User: The target is a tetratricopeptide repeat-containing protein from Rhizomicrobium.

Target sequence: MKRMMAALSLSCLALAPLAHAADAKLSDCVSMQKQVSTALENAVSNPNAESARQEAQNGRSFCTSRLYDKGVAHYAKALELLNKS

Starting nanobody, numbered sequentially: QVQLQESGGGLVQAGGSLRLSCAASGSDSKIEAMGWYRQAPGKEREQVAGIVIFDFIWYADSVKGRFTISRDNDTVYLQMNSLKPEDTAVYYCAASLDLSGDDFDDLDYWGQGTQVTVSS

Predicted complex (target, then binder):
């Protein structure tokens, strides 16, 4: 057994933007869920909170279907909505 | 650090059921990923099922609809129904304190394994 932290070395892909549709993994879904959950807790009065929750639900649905690229994109949209006023 | 103890293996007739359990101990940190793997003699180890935080769950195609993974704190279970002789293998529990992006390929801690034998 090997720890995969070492396998994530900073290859050429390390210069890529935050989300690479072709490279998304389950761990990206977990990370995005953590970020969105925290952002929603801090967004009680945000007018986009309901829309952000819907995007997060879509993200979870795609991630549980192993469509990680689409799942991450929906989580990213949820965060974008929470950054709007 | 983390120690994993499997139980529930044994001999069962084809079509039968078994429930595997795996208890994790020895760490104060939250275990983010747990899973079940199996290895038949002469074959490569293969992932059977995994569960991570937020209840993201994954199954190998060969067991979908027959096996169910579940988790209660630091104990993970594998309910195996409609067992086939092809399911005969040593089943290993594995866990990691964090998920490093390999989708259950290289979990950090491993149990000793429990034999499951399905006779025809």
């Amino acid at each position: 057994m090997k720890r995969m932290m070492a396998a994530l070395s900073l290859s050429c892909l390390a210069l890529a933007p935050l989300a690479h549709a072709a490279d998304a993994k389950l761990s990206d879904c977990v990370s995005m869920q953590k970020q969105v959950s925290t952002a929603l807790e801090n967004a009680v009065s945000n007018p986009n909170a309901e829309s952000a929750r819907q995007e997060a639900q879509n993200g979870r649905s795609f991630c549980t279907s192993r469509l990680y690229d689409k799942g991450v994109a929906h989580y990213a949209k949820a965060l974008e909505l929470l950054n709007k006023s | 650090q983390v120690q994993l103890q499997e139980s529930g293996g044994g001999l069962v007739q084809a079509g039968g059921s078994l429930r595997l359990s795996c208890a994790a101990s020895g760490s104060d940190s939250k275990i983010e990923a747990m899973g079940w793997y199996r290895q038949a003699p002469g074959k490569e180890r293969e992932q059977v099922a995994g569960i991570v935080i937020f209840d993201f769950i994954w199954y190998a195609d060969s067991v979908k609809g027959r096996f169910t993974i579940s988790r209660d704190n630091d104990t993970v279970y594998l309910q195996m129904n409609s067992l086939k002789p092809e399911d005969t293998a040593v089943y290993y529990c594995a866990a990691s304190l964090d998920l490093s992006g390999d989708d259950f390929d290289d979990l950090d801690y491993w149990g000793q394994g429990t034999q499951v034998t399905v006779s025809s």

Expert: No binding has been measured; every structure and outcome here comes from a prediction model.

User: How does F54L+F56H+L99D+D108N bind compared with the starting design?

Expert: It is predicted to bind more weakly. Neither sequence is placed on the target with confidence, so contacts cannot explain these CDR2 and CDR3 mutations. The starting design remains the reference.

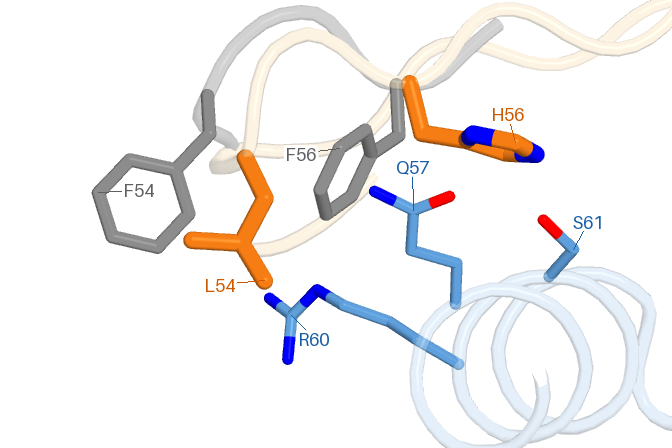
F56H and F54L near target Q57, R60 and S61, with the old binder overlaid on the new pose, old side chains gray, new ones orange and target residues blue. Only one of the repeated predictions is pictured each time, with dashes for its possible hydrogen bonds; the text follows the consensus of the predictions, so the two can differ.

User: Is D55K+F56I+D106N+Y109I affinity-enhancing, affinity-reducing or neutral?

Expert: Affinity-reducing, in the prediction. The mutant trades two acids and two aromatic rings in the same loops, but again there is no reliable pose to interpret.

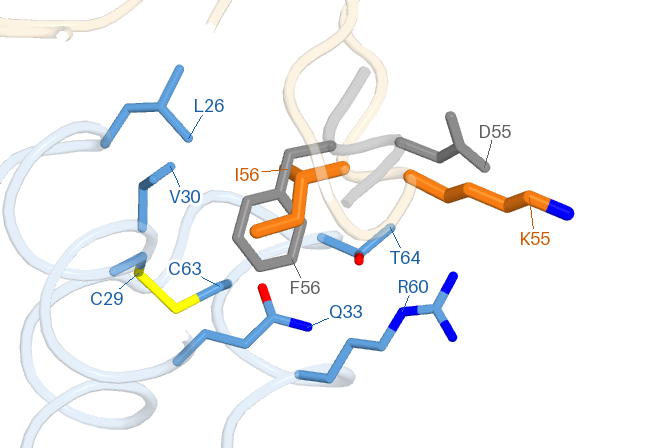
F56I and D55K with target V30, Q33, R60 and C63.

User: Is F54P+D55Y+W58F+D102N harmful or helpful to the complex?

Expert: Helpful, as modelled, and a defined pose appears. In CDR2, binder Y55 lies against target Q33, S37 and R60 and hydrogen-bonds to S37, while binder F58 rests on target L26, T64 and R66. Binder P54 has no consistent contact, and N102 in CDR3 only grazes target L26. The rings plausibly help by covering nonpolar surface, including arginine stems, though no mutation is isolated. This becomes the reference.

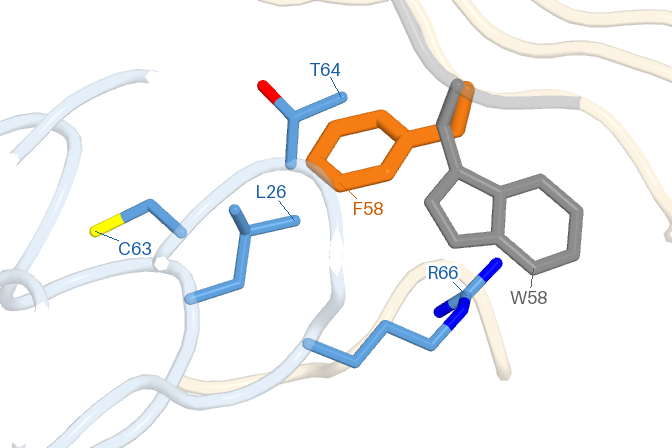
W58F with target L26, C63, T64 and R66, the old binder overlaid on the new pose.

User: Does Y55W+I57T+G101W give better affinity than the reference?

Expert: No, poorer predicted affinity, and the pose becomes uncertain. Tryptophan lacks the hydroxyl of binder Y55, a likely partner for target S37. Binder I57 only brushes target T64, and binder G101 sits by target K25 and S27, where a large ring may not fit. Any of the three could be responsible.

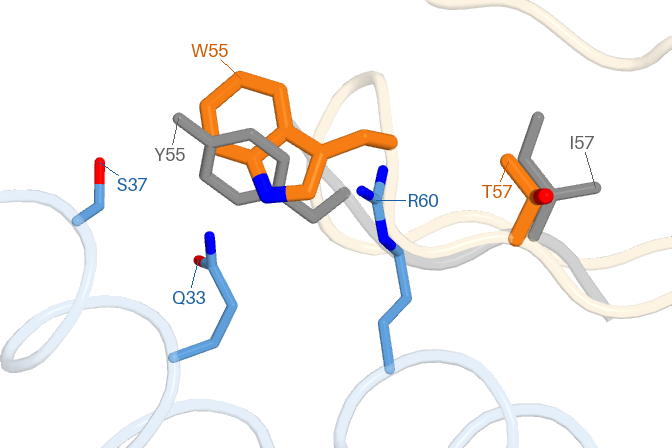
Y55W and I57T with target Q33, S37 and R60.

User: Does V52I+F58T+D103R make this a weaker binder?

Expert: Yes, it is predicted to be far weaker, with no dependable placement. In the reference, binder V52 touches target V30, and binder D103 forms a salt bridge with target R66 and a hydrogen bond with target Y68. Arginine could repel R66, and the mutant also gives up the binder's F58 ring.

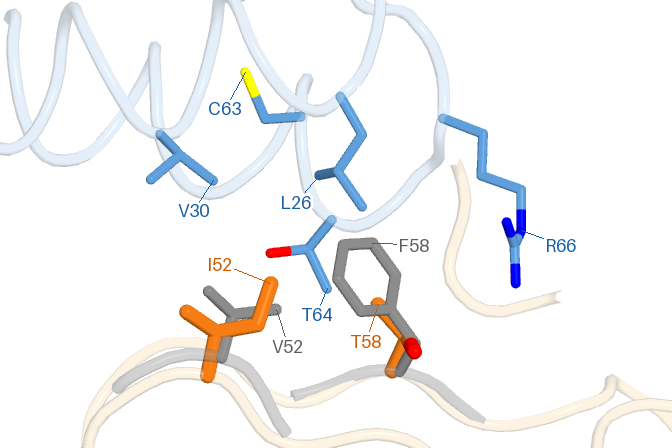
F58T and V52I overlaid on the reference pose, with target L26, V30, T64 and R66.

User: How does F58P alone compare with the reference?

Expert: It is expected to bind much more weakly. This single mutation is enough to unsettle the pose. Proline cannot span target L26, T64 and R66 as phenylalanine does, though it may also distort the binder's backbone.

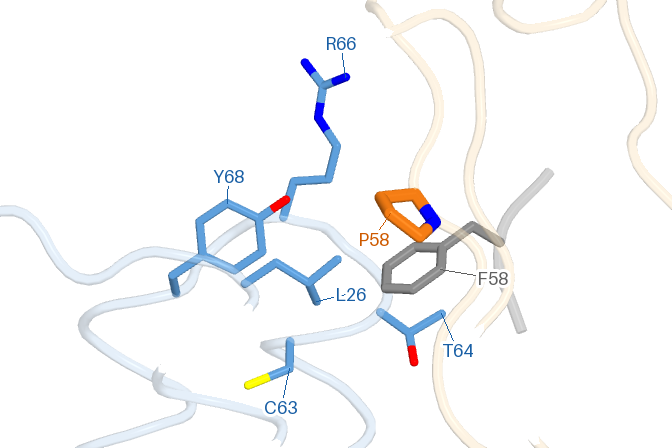
F58P with target L26, T64, R66 and Y68.

User: How would you categorise F58S?

Expert: Strongly affinity-reducing in the model, again without a clear pose. Serine lacks proline's backbone restrictions, so the likelier common cause is loss of the ring that covers target L26, T64 and R66.

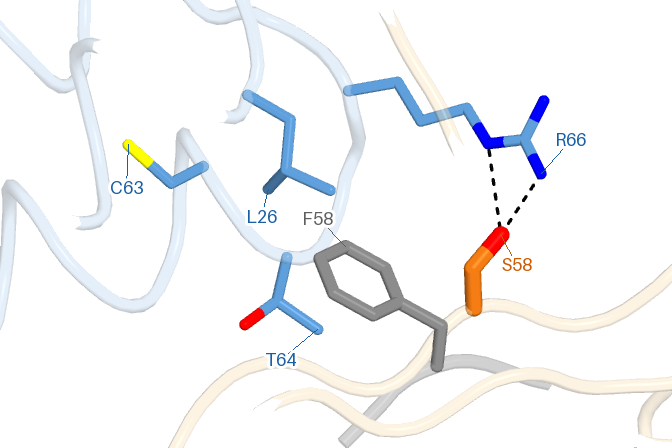
F58S with target L26, C63, T64 and R66.

User: Does L99I help or harm the complex?

Expert: Neither; it is predicted to be roughly neutral. In CDR3, isoleucine keeps leucine's nonpolar contact with target L26 and adds S27. Meanwhile binder V52 leaves target V30, and binder Y55 loses its hydrogen bond to target S37. These changes may cancel, and the reference stays.

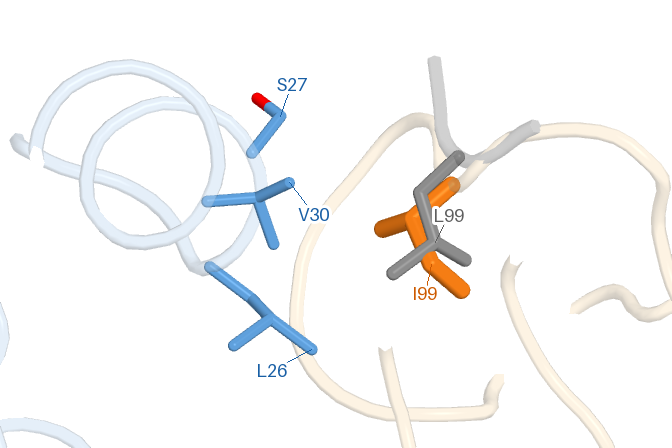
L99I with target L26, S27 and V30.

User: Does V52S+F56N+F58R+N102D improve affinity?

Expert: No, the computed affinity is far poorer and the pose is unresolved. In the reference, binder F56 nestles among target C29, V30, Q33, R60, C63 and Y75. Polar replacements for it and for binder V52 and F58 probably strip away much of the hydrophobic interface. Binder N102 has only a marginal contact to lose.

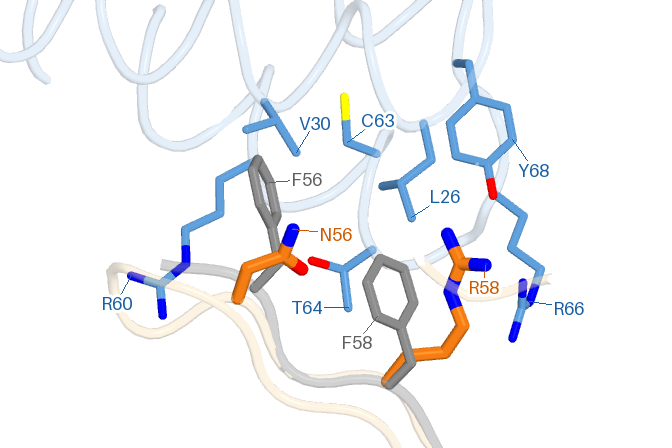
F56N and F58R overlaid on the reference pose, with target L26, V30, R60, C63 and R66.

User: Is E32Q+V52Y+F58L+F104K a weaker binder?

Expert: Yes, much weaker by prediction, with no trustworthy pose. Glutamine cannot keep the salt bridge from binder E32, in CDR1, to target K34. Tyrosine may crowd target V30, leucine lacks the flat face of binder F58, and lysine puts a charge where binder F104 meets target L26. Their shares cannot be separated.

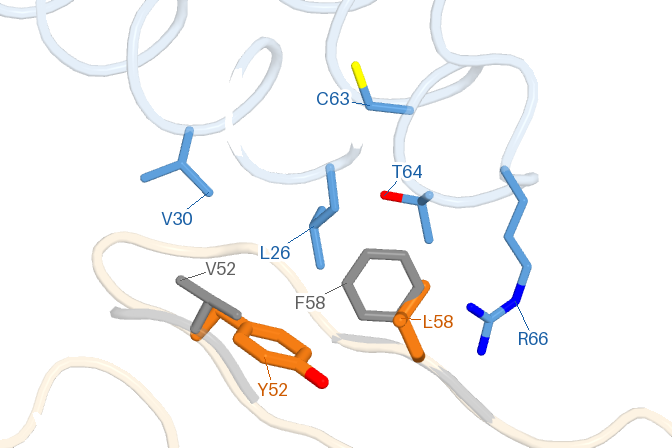
F58L and V52Y overlaid on the reference pose, with target L26, V30, T64 and R66.

User: Describe the binding of Y55W+F58Y+G101D+D103S relative to the reference.

Expert: It is modelled as far weaker, and its placement is uncertain. Serine forfeits the salt bridge from binder D103 to target R66, while the binder's Y55 hydroxyl goes and G101 gains a charged side chain. Keeping an aromatic at binder position 58 is not enough here, although the tyrosine itself may not be to blame.

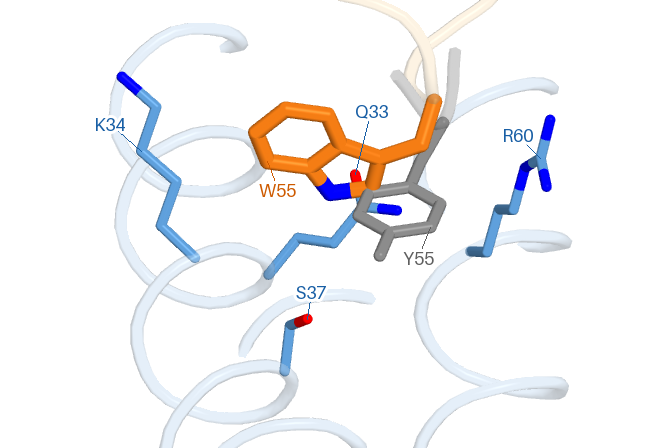
Y55W with target Q33, K34, S37 and R60.

User: Which category does V52A+I57L+L99D fall into?

Expert: Predicted affinity-reducing, with no settled pose. Alanine shortens the binder's reach toward target V30, and aspartate places a charge where binder L99 meets the greasy target L26. Both look more costly than I57L, which alters only a glancing contact with target T64.

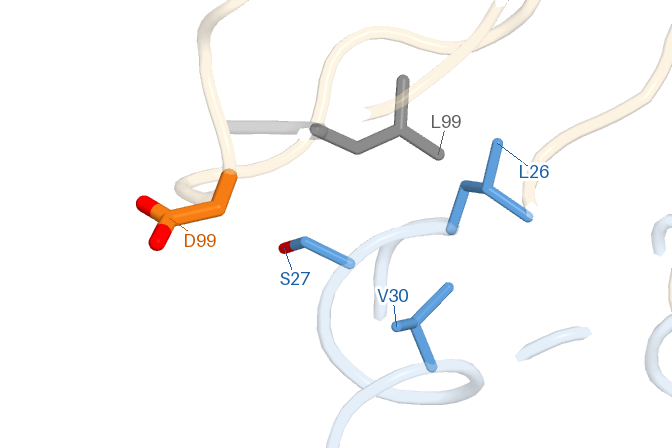
L99D with target L26, S27 and V30.

User: Is I57L+L99I+F104T helpful or harmful?

Expert: Helpful, according to the prediction. Binder L57 still skims target T64, and binder I99 covers target L26 and S27. Binder T104 only grazes target L26 and R66, whereas phenylalanine rested against L26. Elsewhere, binder V52 moves from target V30 to L26, and binder I53 gains target V30 and Q33.

Since L99I alone is about neutral, the gain presumably involves the other mutations, perhaps by letting CDR2 settle differently. All three carry forward into the new reference.

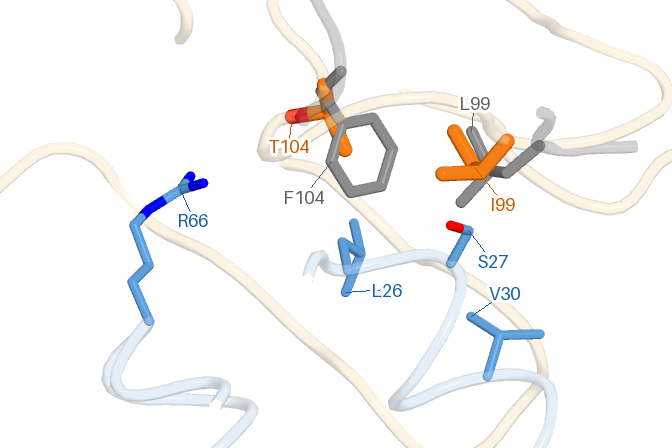
L99I and F104T with target L26, S27, V30 and R66.

User: Does V52A+F56W+N102Q have better affinity than that reference?

Expert: No, far poorer predicted affinity, and no reliable pose. Tryptophan may be too large for the niche that binder F56 fills by target C29, C63 and Y75. The other mutations could also disturb binder V52 against target L26, and binder N102, which in this reference lies against target K25 and Y68.

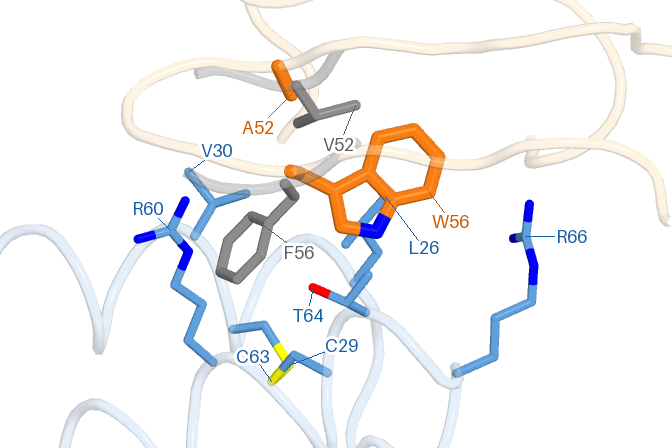
F56W and V52A overlaid on the reference pose, with target L26, C29, V30, R60 and C63.

User: Does P54R+F56E+F58L weaken binding?

Expert: Yes, greatly, in the model, which cannot place it with confidence. Both of the binder's CDR2 phenylalanines go, and glutamate brings a charge to a largely nonpolar niche. Binder P54 just reaches target R60, so an arginine there may add repulsion.

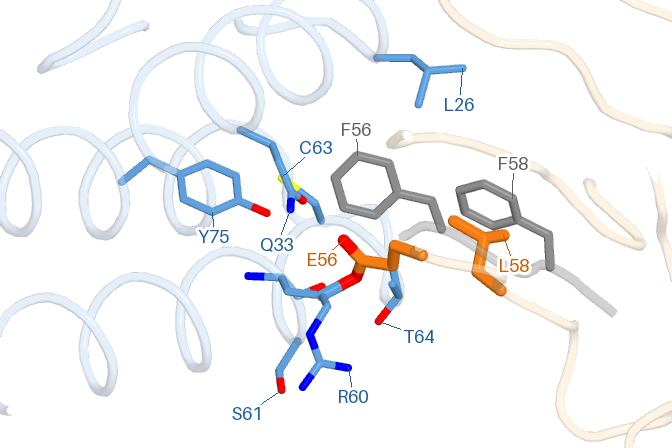
F56E and F58L with target L26, Q33, R60, C63, T64 and Y75.

User: How does P54D bind compared with the reference?

Expert: It is predicted to bind more tightly and becomes the reference. Proline's faint contact with target R60 goes, and aspartate finds no lasting partner, so direct contacts do not explain the gain. Binder Y55 gains a hydrogen bond to target Q33, while binder V52 leaves target L26. A freer loop, or distant attraction to the target's basic residues, might contribute.

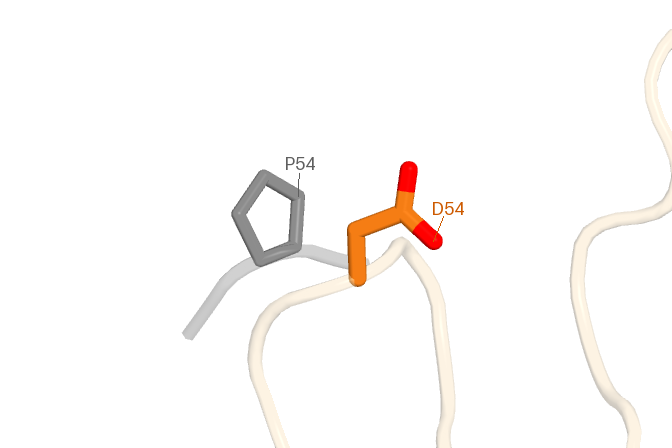
P54D, with no target residue close enough to be drawn.

User: Which design is best overall?

Expert: The P54D mutant, which has a confidently modelled interface and is predicted to bind far better than the start. In total it carries F54D+D55Y+I57L+W58F+L99I+D102N+F104T.

Final sequence: QVQLQESGGGLVQAGGSLRLSCAASGSDSKIEAMGWYRQAPGKEREQVAGIVIDYFLFYADSVKGRFTISRDNDTVYLQMNSLKPEDTAVYYCAASLDISGNDTDDLDYWGQGTQVTVSS

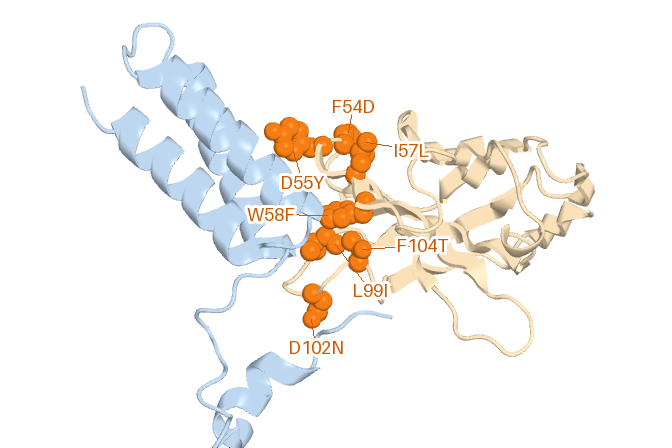
The whole final complex, with the target pale blue, the binder pale orange and side chains that differ from the start as orange spheres.

User: What does this target want from a binder?

Expert: The predictions favor three aromatic side chains in CDR2, set against a largely helical site. Binder F56 fills the niche formed by target C29, V30, Q33, R60, C63 and Y75. Binder F58 covers target L26, T64 and R66, and has the clearest support from single mutations. Binder Y55 lies along target Q33 and R60 and hydrogen-bonds to both, with the R60 bond involving backbone.

Around them, the favored design has aliphatic side chains: binder I53 on target V30 and Q33, and binder I99 on target L26 and S27, where leucine does about as well. Polar links complete the interface, with binder E32 pairing with target K34, framework Q47 hydrogen-bonding to target R66, and binder G101 making a backbone hydrogen bond to target S27. At binder position 54, aspartate is preferred to proline.

Above all, the predictions argue against losing the ring at binder position 58. More tentatively, since these appear only in combinations, they disfavor tryptophan at binder positions 55, 56 or 101, polar or charged replacements for F56, aspartate at 99, and added positive charge near the target's arginines.